# Reading a minibinder interface on an isochorismatase-like domain

The surface we are looking at consists of an exposed strand, the loop leading into it and a neighboring helix. It belongs to an isochorismatase-like domain-containing protein from Bacilli, and a 79-residue minibinder covers it.

Here is the target, possibly one domain of the full protein: MRERHIDTLHLAGVATDICVLHTAISAYNLNYNLVVHRNAVATFNPGGQEWALNHFKNALGATIVA

And here is the starting binder: SPGYFEMIVEDSDGNHLVFRVPLDMSEDQLRALLEVIEEFGREPRIFEVTLPDGTLRVDVRQDPDRPNVWFGDIEFRPN

The predicted pose of the binder on its target:
Amino acid sequence: MRERHIDTLHLAGVATDICVLHTAISAYNLNYNLVVHRNAVATFNPGGQEWALNHFKNALGATIVA
Amino acid sequence: SPGYFEMIVEDSDGNHLVFRVPLDMSEDQLRALLEVIEEFGREPRIFEVTLPDGTLRVDVRQDPDRPNVWFGDIEFRPN
């Protein structure tokens, strides 16, 4: 059986700007492609959702899916 | 809730692994998880990986109704 080959991670959960962010940065440092579904992440920090989504896209090269 | 989130891993064959991930997984833990899954992530089994600060345990199960979908439960047991 052939080994699995992985290049893309999809992240979902809470909080967007805390746990999801920490994992996204780690995945970026390990050279994985990131997909974030904006409706599958959330935070209670005012402004934190949009800041984190922009950071994922602009700094980490993630694809943001509506 | 204790702060789990989900990570969905897509492989080159179209399989999806869905992990419930502990809060604040370290980069070393993430690397160890993904390396183990790349090597034998097509079998239902329990993997344990020793790291300097503890043991990462991954319990991988295949969805009985959707053979291209897998679930993994991740636990980190510190030293």

The binder's first strand pairs with the target's, making backbone hydrogen bonds to T8, H10 and A12. Its first helix lies across target I6, L9, S26, L30 and Y32. All structures and changes in binding come from computer prediction, with nothing measured at the bench. Each design is built on the best one so far, which we call the template, and compared with it.

## The paired strand and the helix beside it

We begin with E10W and E39G, a pair predicted to be very harmful. Binder E10 hydrogen-bonds to the backbone of target T8 and also to H10. Tryptophan merely rests against H10, with both bonds gone. Position 39 has no stable contact either way, although glycine can destabilize a helix. The lost bonds are a plausible cause, and the template stays.

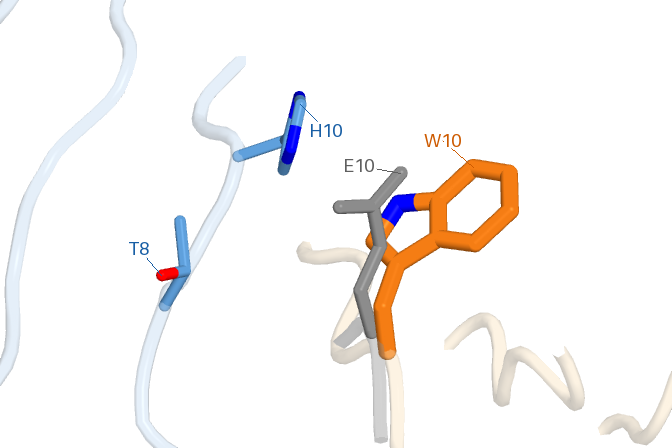
E10W beside target T8 and H10, with the old side chain in gray, the new one in orange and target residues in blue. Here and below, any dashes link polar atoms that lie close in one sampled model; the text counts only contacts that most of the models share.

Next come D24L, L34Y and E38D, together predicted to be severely harmful. In the template, D24 grazes target C19 and H22, L34 sits against target L9 and Y32, and E38 bonds to the backbone of target R4 while touching I6. The new design has no reliable placement, so its contacts are unknown. Tyrosine may be too bulky for the leucine's site.

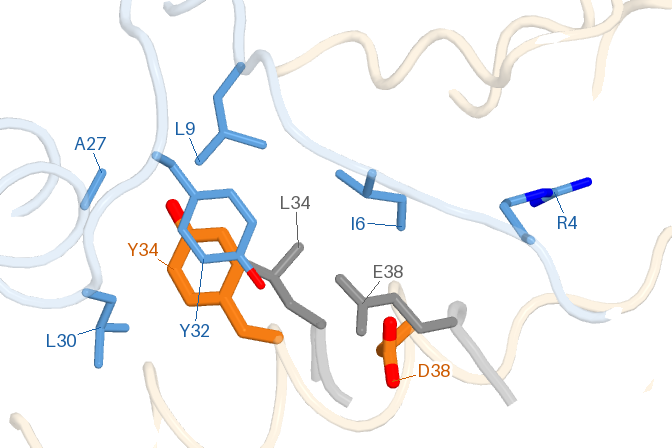
L34Y and E38D, laid onto the template's pose, near target R4, I6, L9 and Y32.

The prediction for V9S, E38D and F40A is also very harmful. Binder V9 lies against target I6 and L9, while F40 has no lasting contact. Again the model cannot place the binder with confidence. Serine would remove nonpolar surface from the strand, and aspartate suits a helix less well than glutamate, so either could contribute.

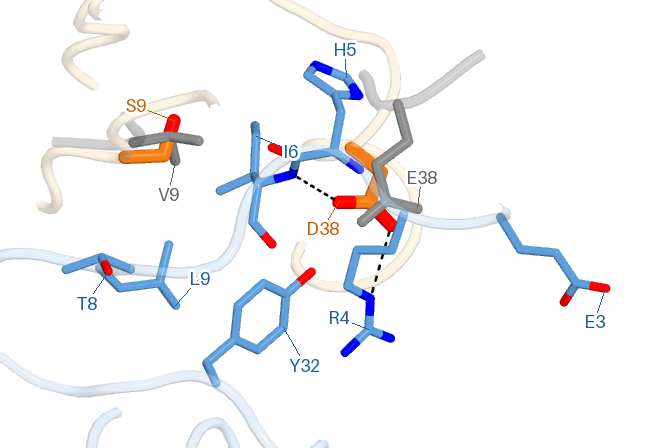
V9S and E38D among target R4, I6, L9 and Y32.

Combining V9N, D11S and E38T is predicted to be harmful, though less drastically. Here the binder shifts. Its N9 hydrogen-bonds to target D7 and touches L9, and T38 now meets target H5. Binder D11's salt bridge to target R4 disappears, as do the bonds from binder S12 to H5 and from E27 to N29. The new contacts apparently fail to compensate.

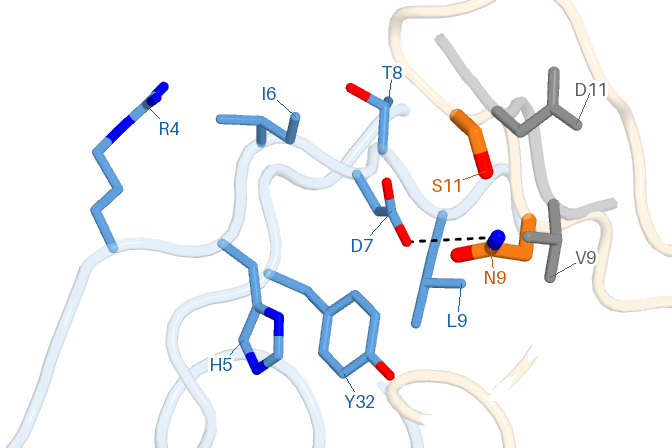
V9N and D11S near target R4, I6, D7 and L9.

With L34K and E38D, the predicted effect is strongly harmful. No dependable pose emerges. Lysine brings a charge to the spot where leucine meets target L9 and Y32, and burying a charge is generally costly. But E38D is present too, so we cannot divide the blame.

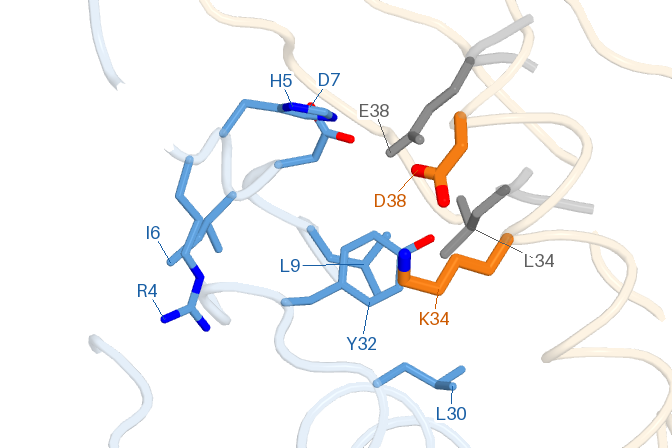
L34K and E38D with target R4, I6, L9 and Y32.

E6T, M7V and L34R are likewise predicted to do great harm. Binder E6 pairs through its backbone with target A12, and M7 reaches target L11. The complex becomes too uncertain to read. Valine may be too short to stand in for methionine, and arginine again puts charge in a hydrophobic site. We still have the starting template.

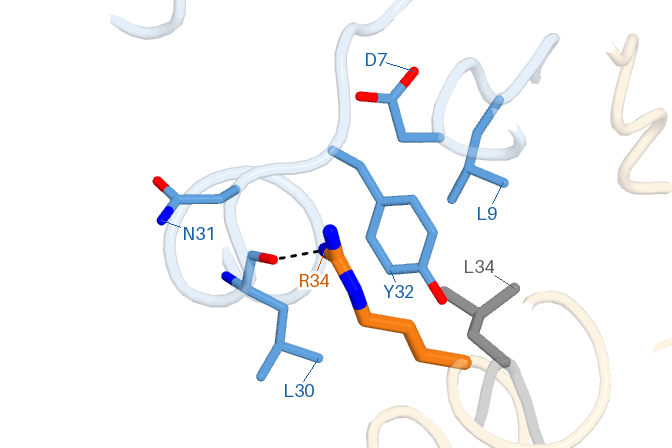
L34R beside target L9, L30 and Y32.

## Around the target's N-terminal loop

Now take D28E, E39K and R42E, which are predicted to be helpful. Binder R42 touches target M1 but sits near another positive charge, target R4. Glutamate removes that pairing of like charges, without making a steady contact here. K39 brushes target E3, and position 28 stays out of contact. Binder E10 also gains a backbone bond to target D7, and L34 reaches I6. Relief of repulsion is a reasonable explanation, though untested on its own. This becomes the template.

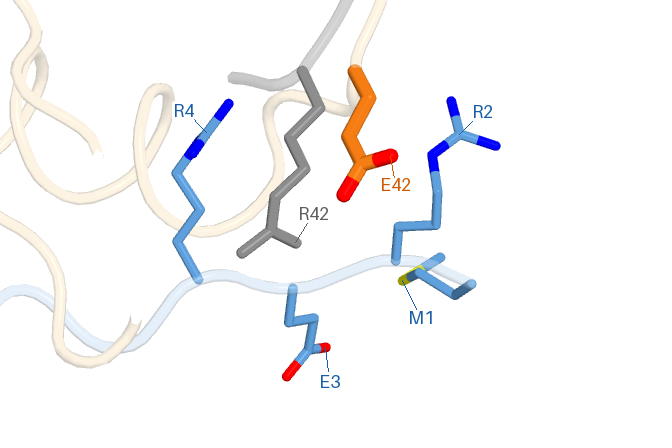
R42E next to target M1, R2, E3 and R4.

On that template, L17R with L34K is predicted to be very harmful. Binder L17 leans on target R4, and L34 now touches I6, L9 and Y32. The design yields no trustworthy pose. Arginine could restore repulsion near R4, while lysine again offers a charge to nonpolar neighbors.

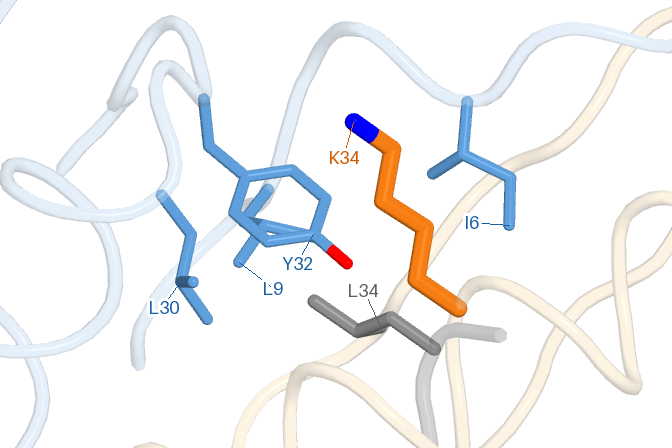
L34K among target I6, L9, L30 and Y32.

## The target helix and the strand alongside

For S12T, E27H and K39Q, the model predicts a large harmful effect. Threonine keeps the serine's contacts with target H5, and Q39 gives up only a faint touch on E3. The bigger change is at binder E27, which lies along target S26, N29 and L30 and hydrogen-bonds to N29. Histidine only skims H22. Binder L30 and R31 lose contacts nearby, suggesting that the helices fit together less well.

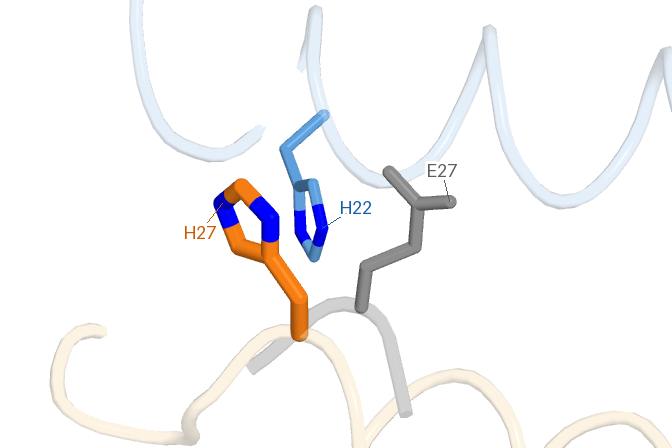
E27H near target H22, with the old binder laid onto the new pose.

F5S, L34F and E38K come out as very harmful in the prediction. Binder F5 rests on target T23, and serine may be too short to reach it. Phenylalanine at 34 is hydrophobic but larger and differently shaped than leucine, and K38 adds positive charge near target R4. With the pose unresolved, these remain possibilities.

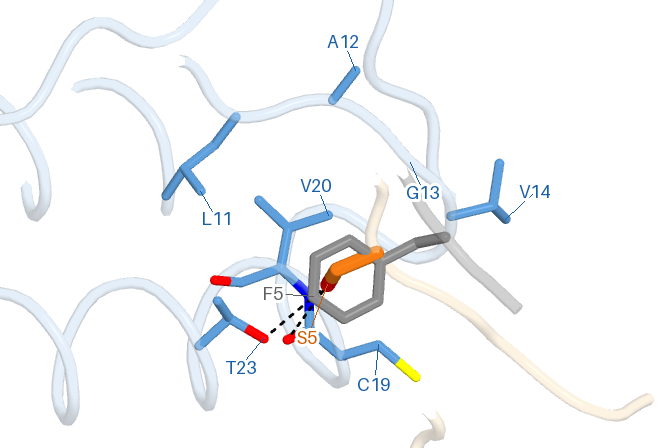
F5S facing target A12, C19 and T23.

The set E6L, N15H and L30M is predicted to be highly harmful as well. In the template, binder E6 bonds to target A12, N15 grazes R4, and binder L30 lies against target S26 and L30. No convincing arrangement is found. Leucine can still make backbone bonds and methionine is a mild replacement, so the old contacts do not readily explain this result.

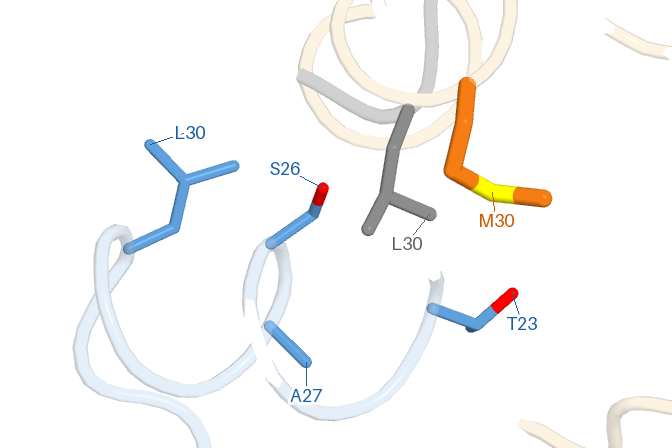
Binder L30M beside target T23, S26, A27 and L30.

## The flanks of the paired strand

Then we have L23I, I37D and E38Y, predicted to be very harmful. Isoleucine keeps position 23 against target C19. But binder I37 and E38 both cover target I6, and neither aspartate nor tyrosine holds a contact. E38's backbone bond to target R4 and D11's salt bridge also go. Loosening around I6 and R4 seems the likelier cause.

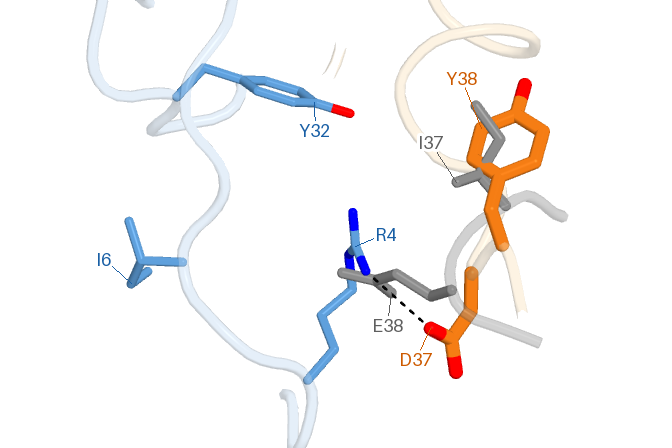
I37D and E38Y near target R4, I6 and Y32.

Two charge reversals, E10K and E43K, are predicted to cause major harm. Lysine at 10 touches target H10 but loses the hydrogen bond to it, along with the backbone bonds to D7 and T8. Position 43 remains out of contact, and a new salt bridge from binder D13 to target R2 does not rescue the design. As with tryptophan, losing this glutamate coincides with weaker strand pairing. The template is unchanged.

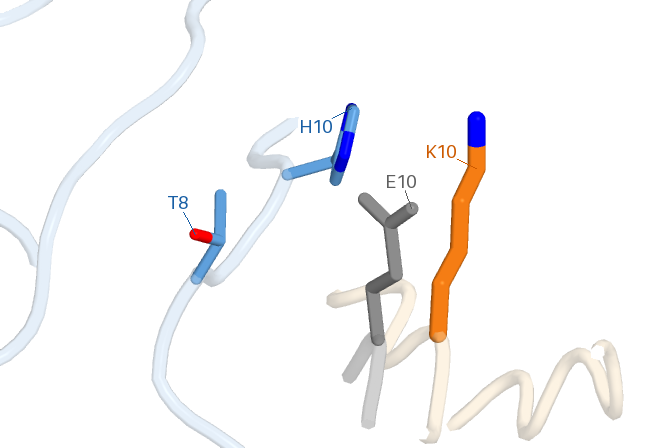
E10K beside target T8 and H10.

## Near target C19 and T23

F5Q and H16K are predicted to be helpful. Where phenylalanine simply rests on target T23, glutamine hydrogen-bonds to it and also touches C19. Its length and polar tip may offer what the short serine could not. Position 16 has no stable contact before or after. Binder Y4 also settles onto target G13 and V14, and I37 gains a backbone bond to R4, while L17 leaves R4. Both replacements enter the template.

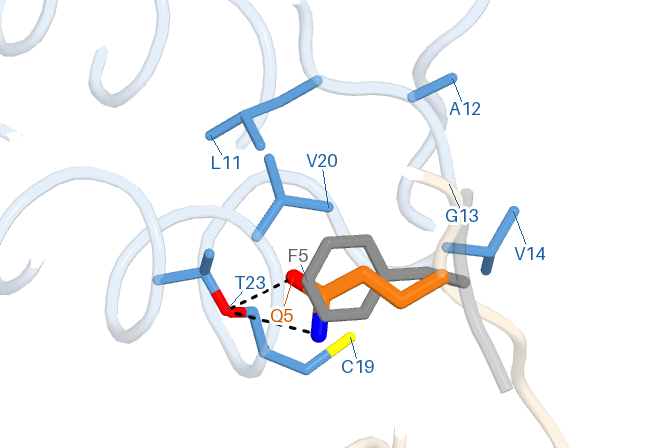
F5Q facing target V14, C19 and T23.

The predicted effect of F19M, L23Q and V49A is helpful too. Binder Q23 keeps the leucine's contact with target C19 and adds a hydrogen bond to the backbone of V14, something neither leucine's nor isoleucine's side chain can do. Positions 19 and 49 make no lasting target contact, though they could affect the binder's fold. Binder Y4 loses its recent contacts, while S12 gains a bond to target H5, D13 meets R4 and F40 meets I6. We carry all three replacements forward.

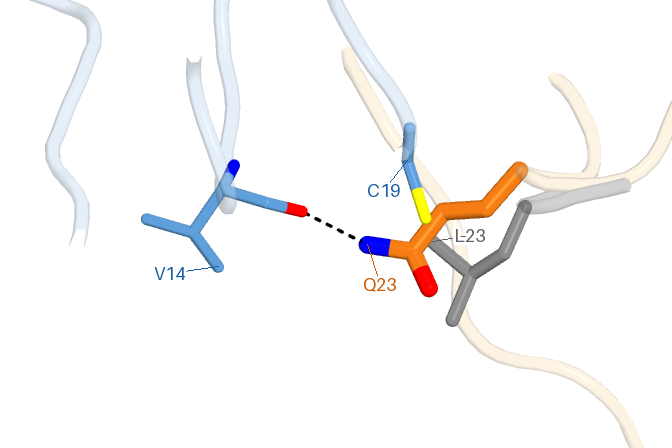
L23Q with target V14 and C19.

## The nonpolar face between strand and helix

M7E, S12F and L30F are predicted to be severely harmful, and no reliable pose remains. Glutamate would bring charge to where binder M7 meets target L11. Phenylalanine at 12 cannot make a side-chain hydrogen bond to target H5, and at 30 it might crowd target S26, A27 and L30. Any of these could matter.

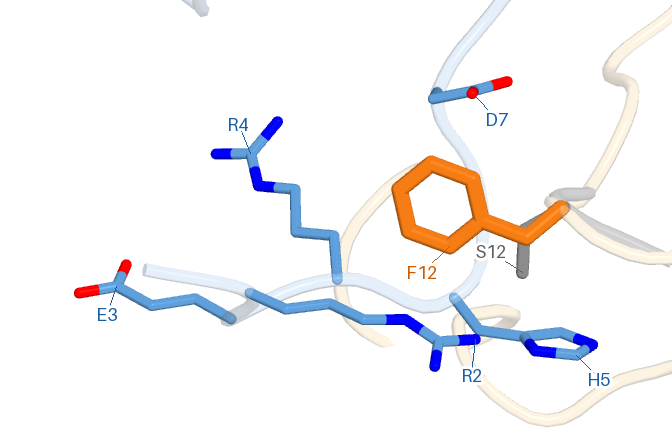
S12F beside target R4, H5 and D7.

For E6P, V9L and L34Q, the prediction is very harmful. Proline lacks an amide hydrogen, and position 6 loses its backbone bond to target A12. The new leucine at 9 keeps target I6 but trades L9 for Y32. Binder Q34 hydrogen-bonds to Y32 yet also leaves target L9, and M7 moves from L11 to L9. Broken pairing and rearranged packing probably outweigh the added bond, and we keep the template.

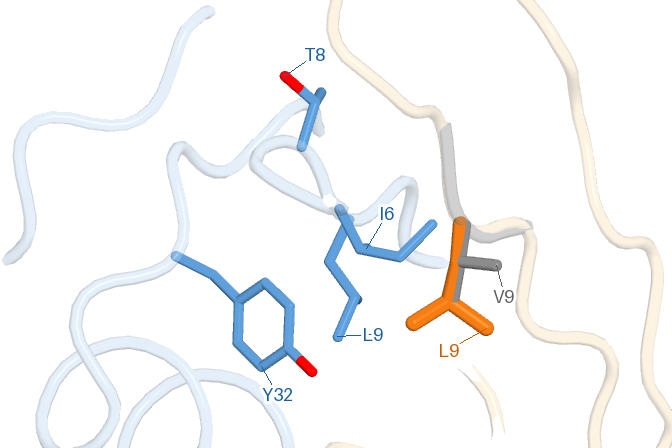
V9L among target I6, T8, L9 and Y32.

## What this surface asks of a binder

The best design overall carries F5Q, H16K, F19M, L23Q, D28E, E39K, R42E and V49A. It is predicted to bind far better than the start, with a confidently modelled interface in which binder E42 now forms a salt bridge to target R4.

Its sequence is: SPGYQEMIVEDSDGNKLVMRVPQDMSEEQLRALLEVIEKFGEEPRIFEATLPDGTLRVDVRQDPDRPNVWFGDIEFRPN

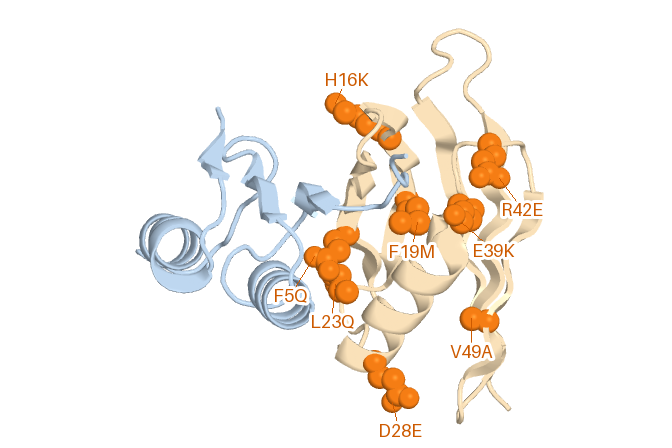
The final complex, with the target in pale blue, the binder in pale orange and side chains that differ from the start as orange spheres.

Because replacements always come in groups, these lessons are inferences. The predictions favor an intact strand pairing, through binder positions 6, 8, 10 and 12, with glutamate at 10 to bond with target H10 and a small serine at 12 beside H5.

They also favor aliphatic side chains on the nonpolar face: binder M7 against target L11, V9 and I37 against I6, L34 against L9 and Y32, and L30 against the target helix. Every design that replaces L34, whether with an aromatic, charged or polar residue, is predicted to be much worse. Designs replacing E38 also all fall behind, although it has no steady contact in the final model.

At the rim, the predictions favor long polar side chains: binder Q5 for target T23, Q23 for the backbone of V14 and E27 for N29. Near target R4 they favor acidic residues, as at binder positions 11 and 42. What they discourage is positive charge close to that arginine, proline in the paired strand, and charge or extra bulk in the hydrophobic center.